Fitting a nanobody to an archaeal DUF5615 protein

A surface that mixes hydrocarbon with charge poses a double problem: a binder must cover the nonpolar side chains without stripping water from charges it cannot pair. Our site, on an archaeal DUF5615 domain-containing protein, is such a surface, built from helices, loops and a short strand. All structures and binding effects here are model predictions, and experiments might show otherwise.

Target: MILDIILDVNIPKKVKKMNNGTRVLHIGDVDTTMSDDDILHITSKFNSLIVTHDRKLALRASKKYRALYLKRNLSAQQIATCLDRNKKILKHASLFCSAEDCSNCS

Starting nanobody: EVQLVESGGGLVQAGGSLGLSCSASGLDLDINIMGWYRQAPGKQREFVARILGDSVTKYADTVKGRFTISRDNAKNTVYLQMNSLKPEDTAVYYCSSKDVFDREYWGQGTLVTVSS

Structure prediction before any mutation:
Amino acid sequence: MILDIILDVNIPKKVKKMNNGTRVLHIGDVDTTMSDDDILHITSKFNSLIVTHDRKLALRASKKYRALYLKRNLSAQQIATCLDRNKKILKHASLFCSAEDCSNCS
Amino acid sequence: EVQLVESGGGLVQAGGSLGLSCSASGLDLDINIMGWYRQAPGKQREFVARILGDSVTKYADTVKGRFTISRDNAKNTVYLQMNSLKPEDTAVYYCSSKDVFDREYWGQGTLVTVSS
């Protein structure tokens, strides 16, 4: 079973609708108050990329899983574009990525 | 084709218990967000419970401690065990699914009537 992307609650839900063909879960569709432990459990279960504005959650997730930290100053369209540009790299890249200005992760 | 079929509704006395089933076809229970909603006459449909995966659940405050959502992947079935039923729980209960492409699916509903 594969789930490509998990969007933390702090990512606008409409970002999910802007990614054709991508298997995306938004945590808010399950529980808007979901604990970090449950978020990490789902991330592990589905081997997904976790996307969040919460740097601490991203760093914690990156110990075992792929994580993308984004600054809060991005619009939903900018986030969707950033995910599209980085999703190929993040499938094969390091466990932690920060795309603060929506540049490619290195 | 995705289909969700609820069963198990009926008449039950207050304080009693009732188990609902949702038989799913054409979808993967493990990755989809499965849920139960209900609609009483003259009211808006309201959330009851959701399950993702094997153990991540959410309940409406009005049913916490009384209702339990669960699933059986071998039978491709989601359950709602309802205990300590009250007349206020009288509604048509709907099974729902949301897939990873944000597509939503609904069953036809099953009527639960709780008499005082």
């Amino acid at each position: 079973m594969i789930l490509d992307i998990i969007l933390d609650v702090n990512i606008p839900k409409k970002v999910k609708k802007m990614n054709n063909g991508t298997r995306v879960l938004h945590i808010g569709d399950v529980d808007t108050t979901m604990s970090d432990d449950d978020i990490l459990h789902i991330t592990s279960k589905f081997n997904s990329l976790i996307v969040t504005h919460d740097r601490k959650l991203a760093l914690r997730a990156s110990k075992k899983y792929r994580a993308l930290y984004l600054k809060r100053n991005l619009s939903a369209q900018q986030i969707a574009t950033c995910l599209d540009r980085n999703k190929k790299i993040l499938k094969h890249a390091s466990l932690f990525c920060s795309a603060e200005d929506c540049s490619n992760c290195s | 084709e995705v289909q969700l079929v609820e069963s198990g509704g009926g008449l039950v006395q207050a304080g009693g218990s009732l188990g609902l089933s949702c038989s799913a076809s054409g979808l993967d229970l493990d990755i989809n967000i499965m849920g139960w909603y209900r609609q009483a006459p003259g009211k808006q449909r309201e959330f009851v419970a959701r399950i993702l995966g094997d153990s991540v659940t959410k309940y409406a405050d009005t049913v916490k401690g009384r209702f339990t959502i669960s699933r059986d992947n071998a039978k491709n079935t989601v359950y709602l065990q309802m205990n300590s039923l009250k007349p206020e729980d009288t509604a048509v209960y709907y099974c729902s699914s949301k897939d990873v492409f944000d597509r939503e699916y609904w069953g036809q509903g099953t009527l639960v009537t709780v008499s005082s």

Numbering is sequential along each chain, not by an antibody scheme. Each mutant is made from the current lead, initially the starting nanobody, and compared with it. Substitutions are always in the binder.

We begin in CDR2 with L52→K + D54→E + K58→R. L52 rests on target L25, V30 and I42, D54 grazes target H41 and K45, and K58 forms a salt bridge with target D31. This mutant loses heavily on predicted affinity, and no reliable pose emerges. Burying a lysine among hydrocarbons is a plausible cause, though the substitutions cannot be separated.

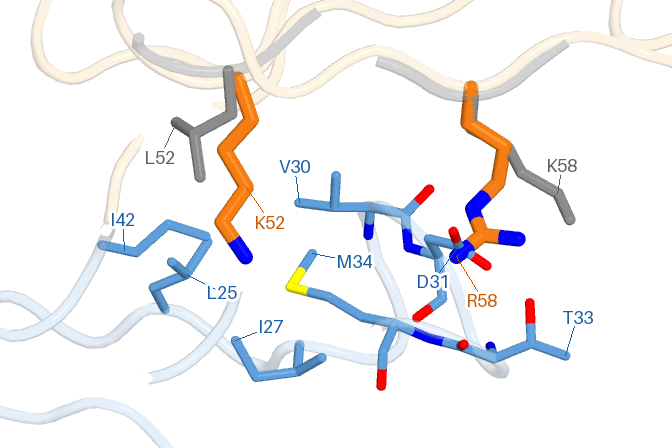
L52→K and K58→R overlaid on the earlier pose near target L25, V30, D31 and I42, with old side chains gray, new ones orange and target residues blue. Here and below, any dashes link polar atoms that lie close in one sampled model; only those that persist from model to model count as bonds in the text.

Next comes D30→E + V56→I. In CDR1, D30 pairs with target K45, while V56 in CDR2 lies against target M34 and I42. The mutant is likely a better binder and becomes the current lead. E30 keeps the salt bridge and also lies along target K45 and F46, while I56 touches I42. Extra reach at either position may explain the gain.

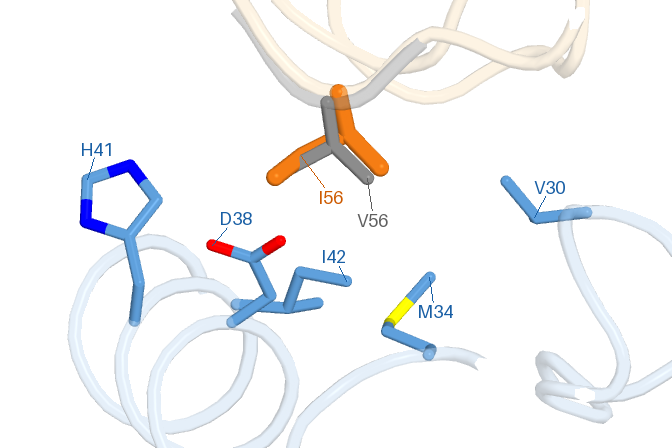
V56→I with target M34 and I42.

Now take E30→Q + I31→W + V100→T. E30 pairs with target K45, and I31 touches target M1, L3 and F46. V100, in CDR3, meets target L3 and R23 and makes a backbone hydrogen bond to V24. The mutant is predicted to underperform the lead. Q30 loses steady contact, W31 meets target I2 and F46, and T100 keeps R23 and the backbone bond. Lost charge or reduced packing on target L3 could be responsible.

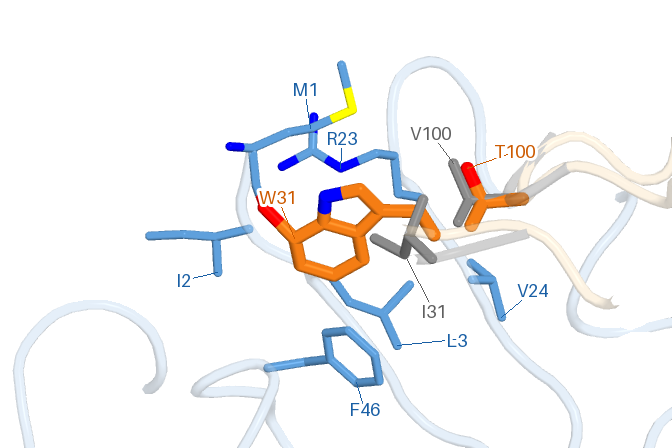
I31→W and V100→T among target I2, L3, R23, V24 and F46.

In E30→D + S55→I + I56→V, E30 starts out on target K45 and F46, S55 just brushes target H41, and I56 touches target I42. The computed verdict is a roughly equivalent binder, so the lead stays. D30 makes only glancing contact, V56 meets target V30, M34 and D38, and I55 covers target H41, I42 and K45. That new packing may offset the return to the starting residues at 30 and 56.

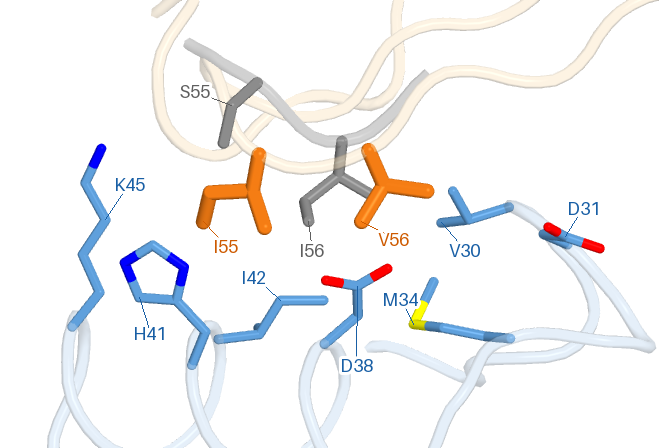
S55→I and I56→V near target M34, D38, H41, I42 and K45.

Consider E30→D + K98→L + R103→N. E30 pairs with target K45. In CDR3, K98 pairs with target D29 but sits near the like-charged target K16, and R103 has no regular partner. The changes leave an about equally good binder in the model, and are not kept. D30 again barely reaches the target, L98 still touches target D29, and N103 stays free. Relief of repulsion may balance the lost salt bridges.

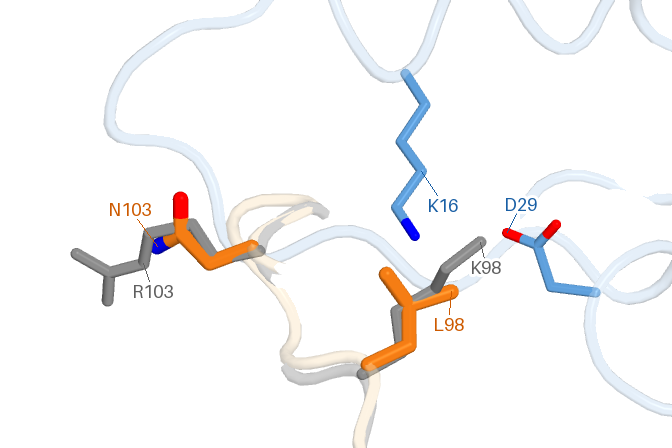
K98→L and R103→N, with target K16 and D29.

L52→F alters the leucine resting on target L25, V30 and I42. Once it is introduced, the predicted interaction strengthens, and this becomes the lead. F52 keeps those partners and reaches target F46 as well. The larger ring probably fills the hydrophobic patch more completely.

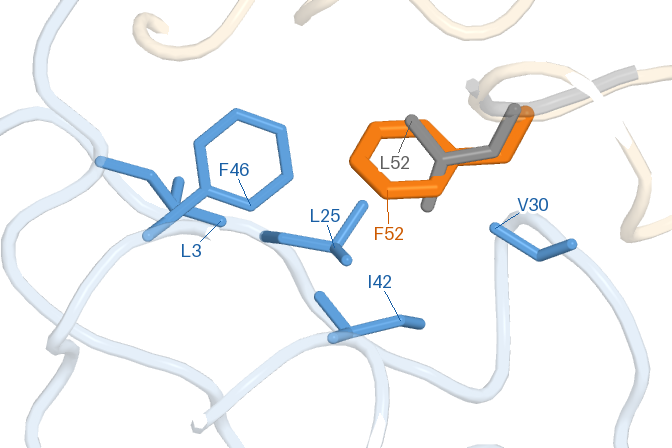
L52→F amid target L25, V30, I42 and F46.

With R50→N + I56→Y, we change a CDR2 arginine that hydrogen-bonds to the backbone of target D29 and V30, and the isoleucine on target I42. The mutant roughly ties on predicted affinity, and the lead stands. N50 keeps only the bond to V30. Y56 spreads over target V30, D31, M34 and D38 and hydrogen-bonds to D31, so gains and losses may cancel.

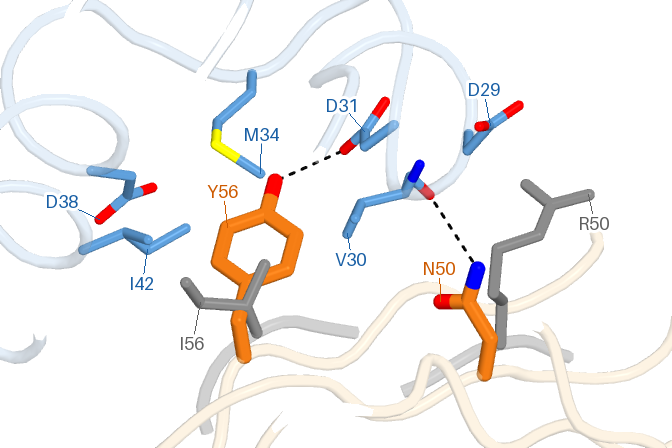
R50→N and I56→Y beside target D29, V30, D31, M34 and D38.

F52→L + F101→I replaces the ring on the hydrophobic patch and a CDR3 ring lying on target G21, T22 and R23. This is likely a far poorer binder, with no dependable pose. Since L52 merely restores the previous lead, which did dock, suspicion falls on position 101. A branched side chain may cover that loop less well than a flat ring.

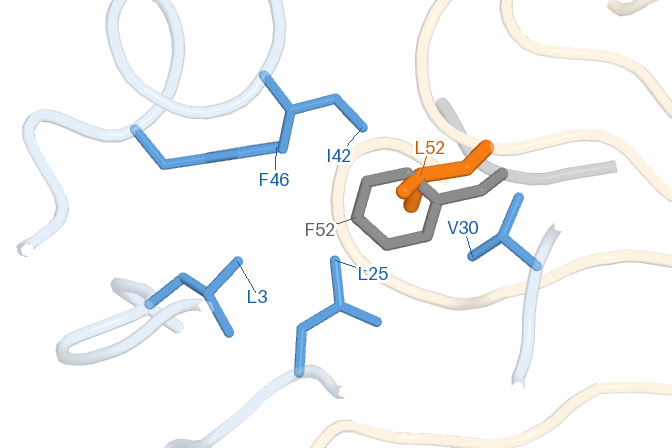
F52→L with target L25, V30, I42 and F46.

F52→A trims the side chain touching target L25, V30, I42 and F46 to a methyl group. The mutant is expected to fall far short of the lead, and the model cannot place it with confidence. Alanine presumably leaves a cavity over a patch that leucine covers adequately and phenylalanine covers better.

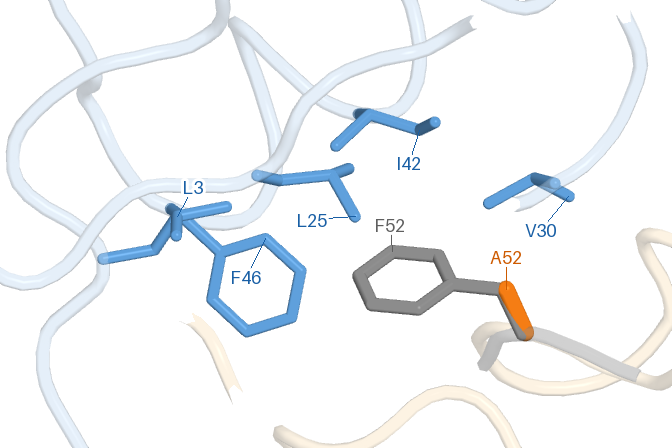
F52→A overlaid on the earlier pose, facing target L25, V30, I42 and F46.

Turn to G53→D + V100→A. G53 in CDR2 has no lasting contact, while V100 touches target R23 and bonds to the V24 backbone. The predicted verdict is an improved binder, and both substitutions are carried forward. D53 forms a salt bridge with target K45, A100 preserves valine's contacts, and binder D99 gains a backbone hydrogen bond with target K16. The new charge pair is an attractive explanation, but a smaller residue at 100 may also help CDR3 settle.

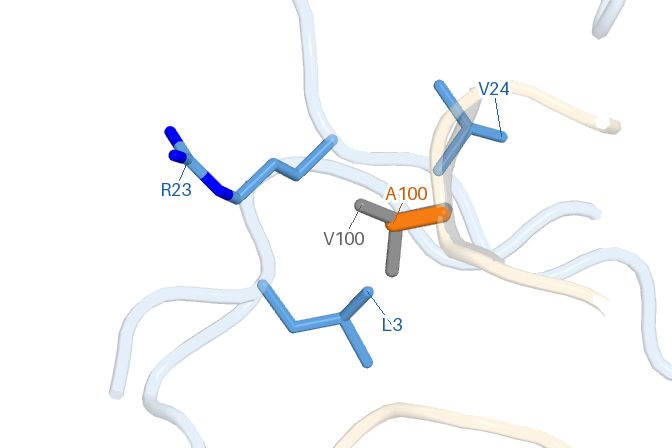
V100→A beside target R23 and V24.

The next mutant is E30→D + K58→R + D102→I. E30 now lies on target M1 and F46, and K58 pairs with target D31. D102 in CDR3 touches target K16 and K17 and pairs with K16, though target D29 is close. The changes leave a much weaker binder by prediction, without a credible pose. D30 was tolerated earlier, which points toward the other substitutions: isoleucine cannot pair with lysine, and arginine may fit poorly at 58.

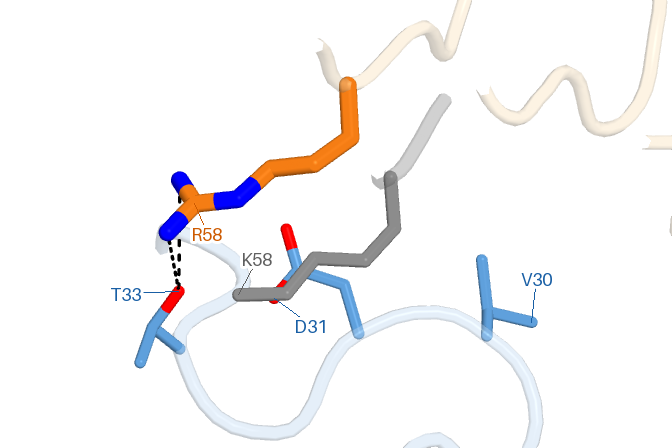
K58→R near target V30, D31 and T33.

D28→E + L29→F + N32→S lies wholly in CDR1, where D28 touches target M1 and neither L29 nor N32 holds a contact. The modelled interaction strengthens, giving a new lead. E28 forms a salt bridge with target R23, plausibly thanks to its longer side chain. F29 and S32 still have no steady partners, but could contribute by shaping the loop.

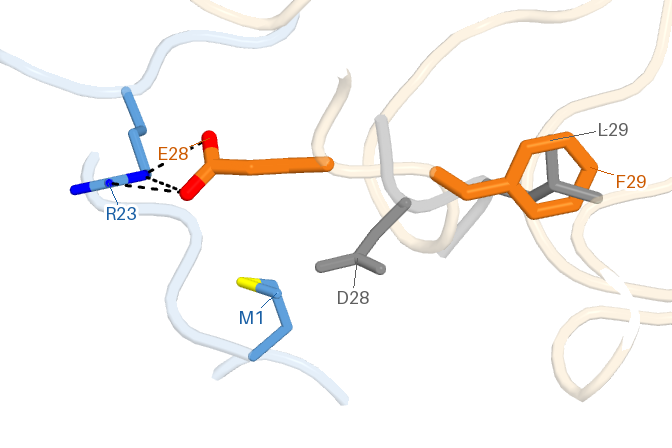
D28→E and L29→F, with target M1 and R23.

I56→G removes a side chain that now lies against target M34 and I42. The mutant loses by a wide margin on predicted affinity and has no trustworthy pose. Valine, isoleucine and tyrosine have all served here, so the position seems to need some nonpolar bulk more than one exact shape. Glycine may also loosen the loop.

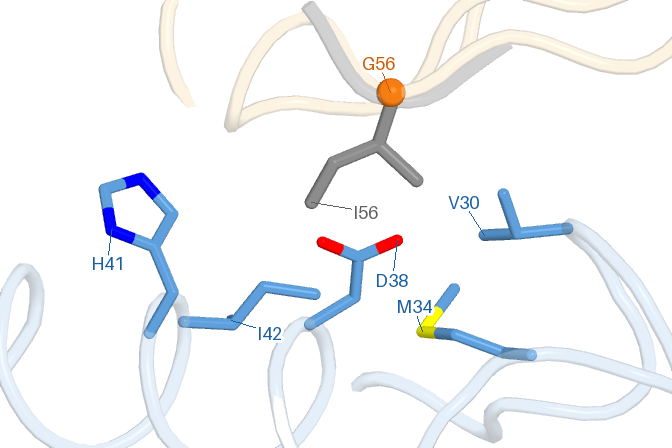
I56→G overlaid on the earlier pose near target M34 and I42.

I31→V shortens a CDR1 residue currently touching target R23 and F46. The result is likely on par with the lead, which is retained. V31 keeps target F46 and trades R23 for M1, suggesting that this edge of the site accommodates either branched side chain.

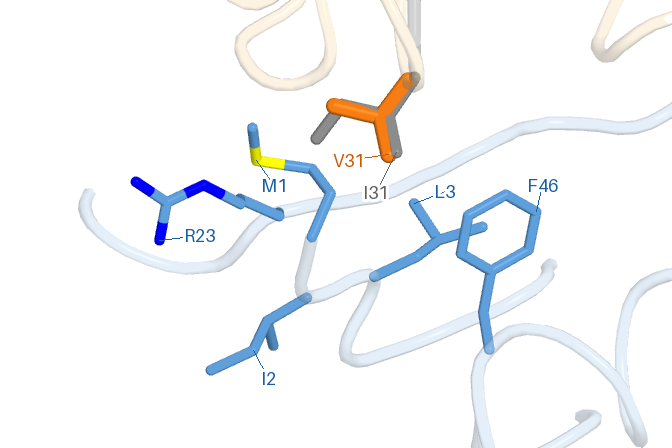
I31→V near target M1, R23 and F46.

I33→Y changes the CDR1 residue seated against target L25, D29 and V30. The mutant is predicted to underperform the lead badly. Y33 touches only D29, having lost both hydrophobic partners. The ring is probably too large for the space isoleucine occupies.

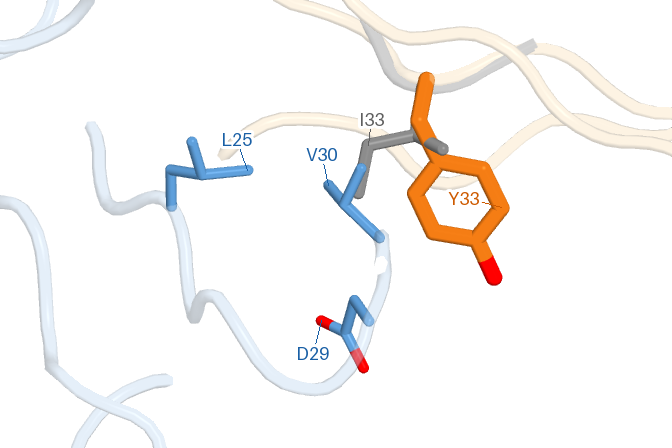
I33→Y with target L25, D29 and V30.

In D53→G + F101→G, D53 is the partner of target K45, and F101 covers target G21, T22 and R23. The computed verdict is a severely impaired binder. Neither glycine maintains contact, and a new hydrogen bond from binder D54 to target H41 does not compensate. Earlier leads managed with G53, so losing the ring probably matters, although the effects are not separated.

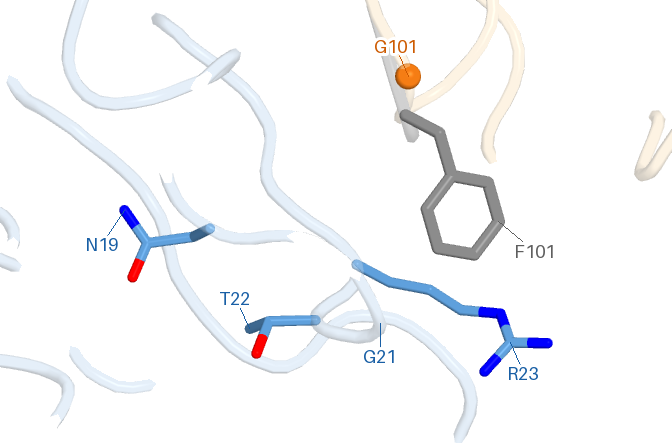
F101→G beside target G21, T22 and R23.

The best design overall therefore carries D28→E + L29→F + D30→E + N32→S + L52→F + G53→D + V56→I + V100→A. It is predicted to bind far better than the starting nanobody, with a confidently modelled interface.

Final nanobody: EVQLVESGGGLVQAGGSLGLSCSASGLEFEISIMGWYRQAPGKQREFVARIFDDSITKYADTVKGRFTISRDNAKNTVYLQMNSLKPEDTAVYYCSSKDAFDREYWGQGTLVTVSS

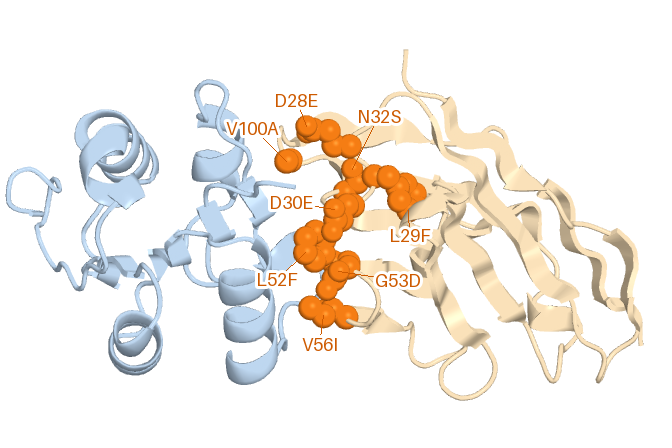
The final complex, with the target pale blue, the binder pale orange and side chains that differ from the start as orange spheres.

What does this target want? The predictions favor a well-fitted hydrophobic center: phenylalanine at binder position 52 over target L25, V30, I42 and F46, a compact isoleucine at 33, and nonpolar bulk at 56 against target M34 and I42. They also favor a ring at 101 over target G21 to R23. Position 31 accepts isoleucine or valine, and alanine suffices at 100, where the hydrogen bond comes from the backbone.

Around that center, the favored designs offer complementary charges: binder E28 for target R23, D53 for target K45, K58 for target D31 and D102 for target K16. None was tested alone, and the pair between binder K98 and target D29 appears negotiable. The predictions argue against shrinking 52 or 56 to a stub, putting tyrosine at 33 or giving up the ring at 101, and, less certainly, against placing a charge on the hydrophobic patch.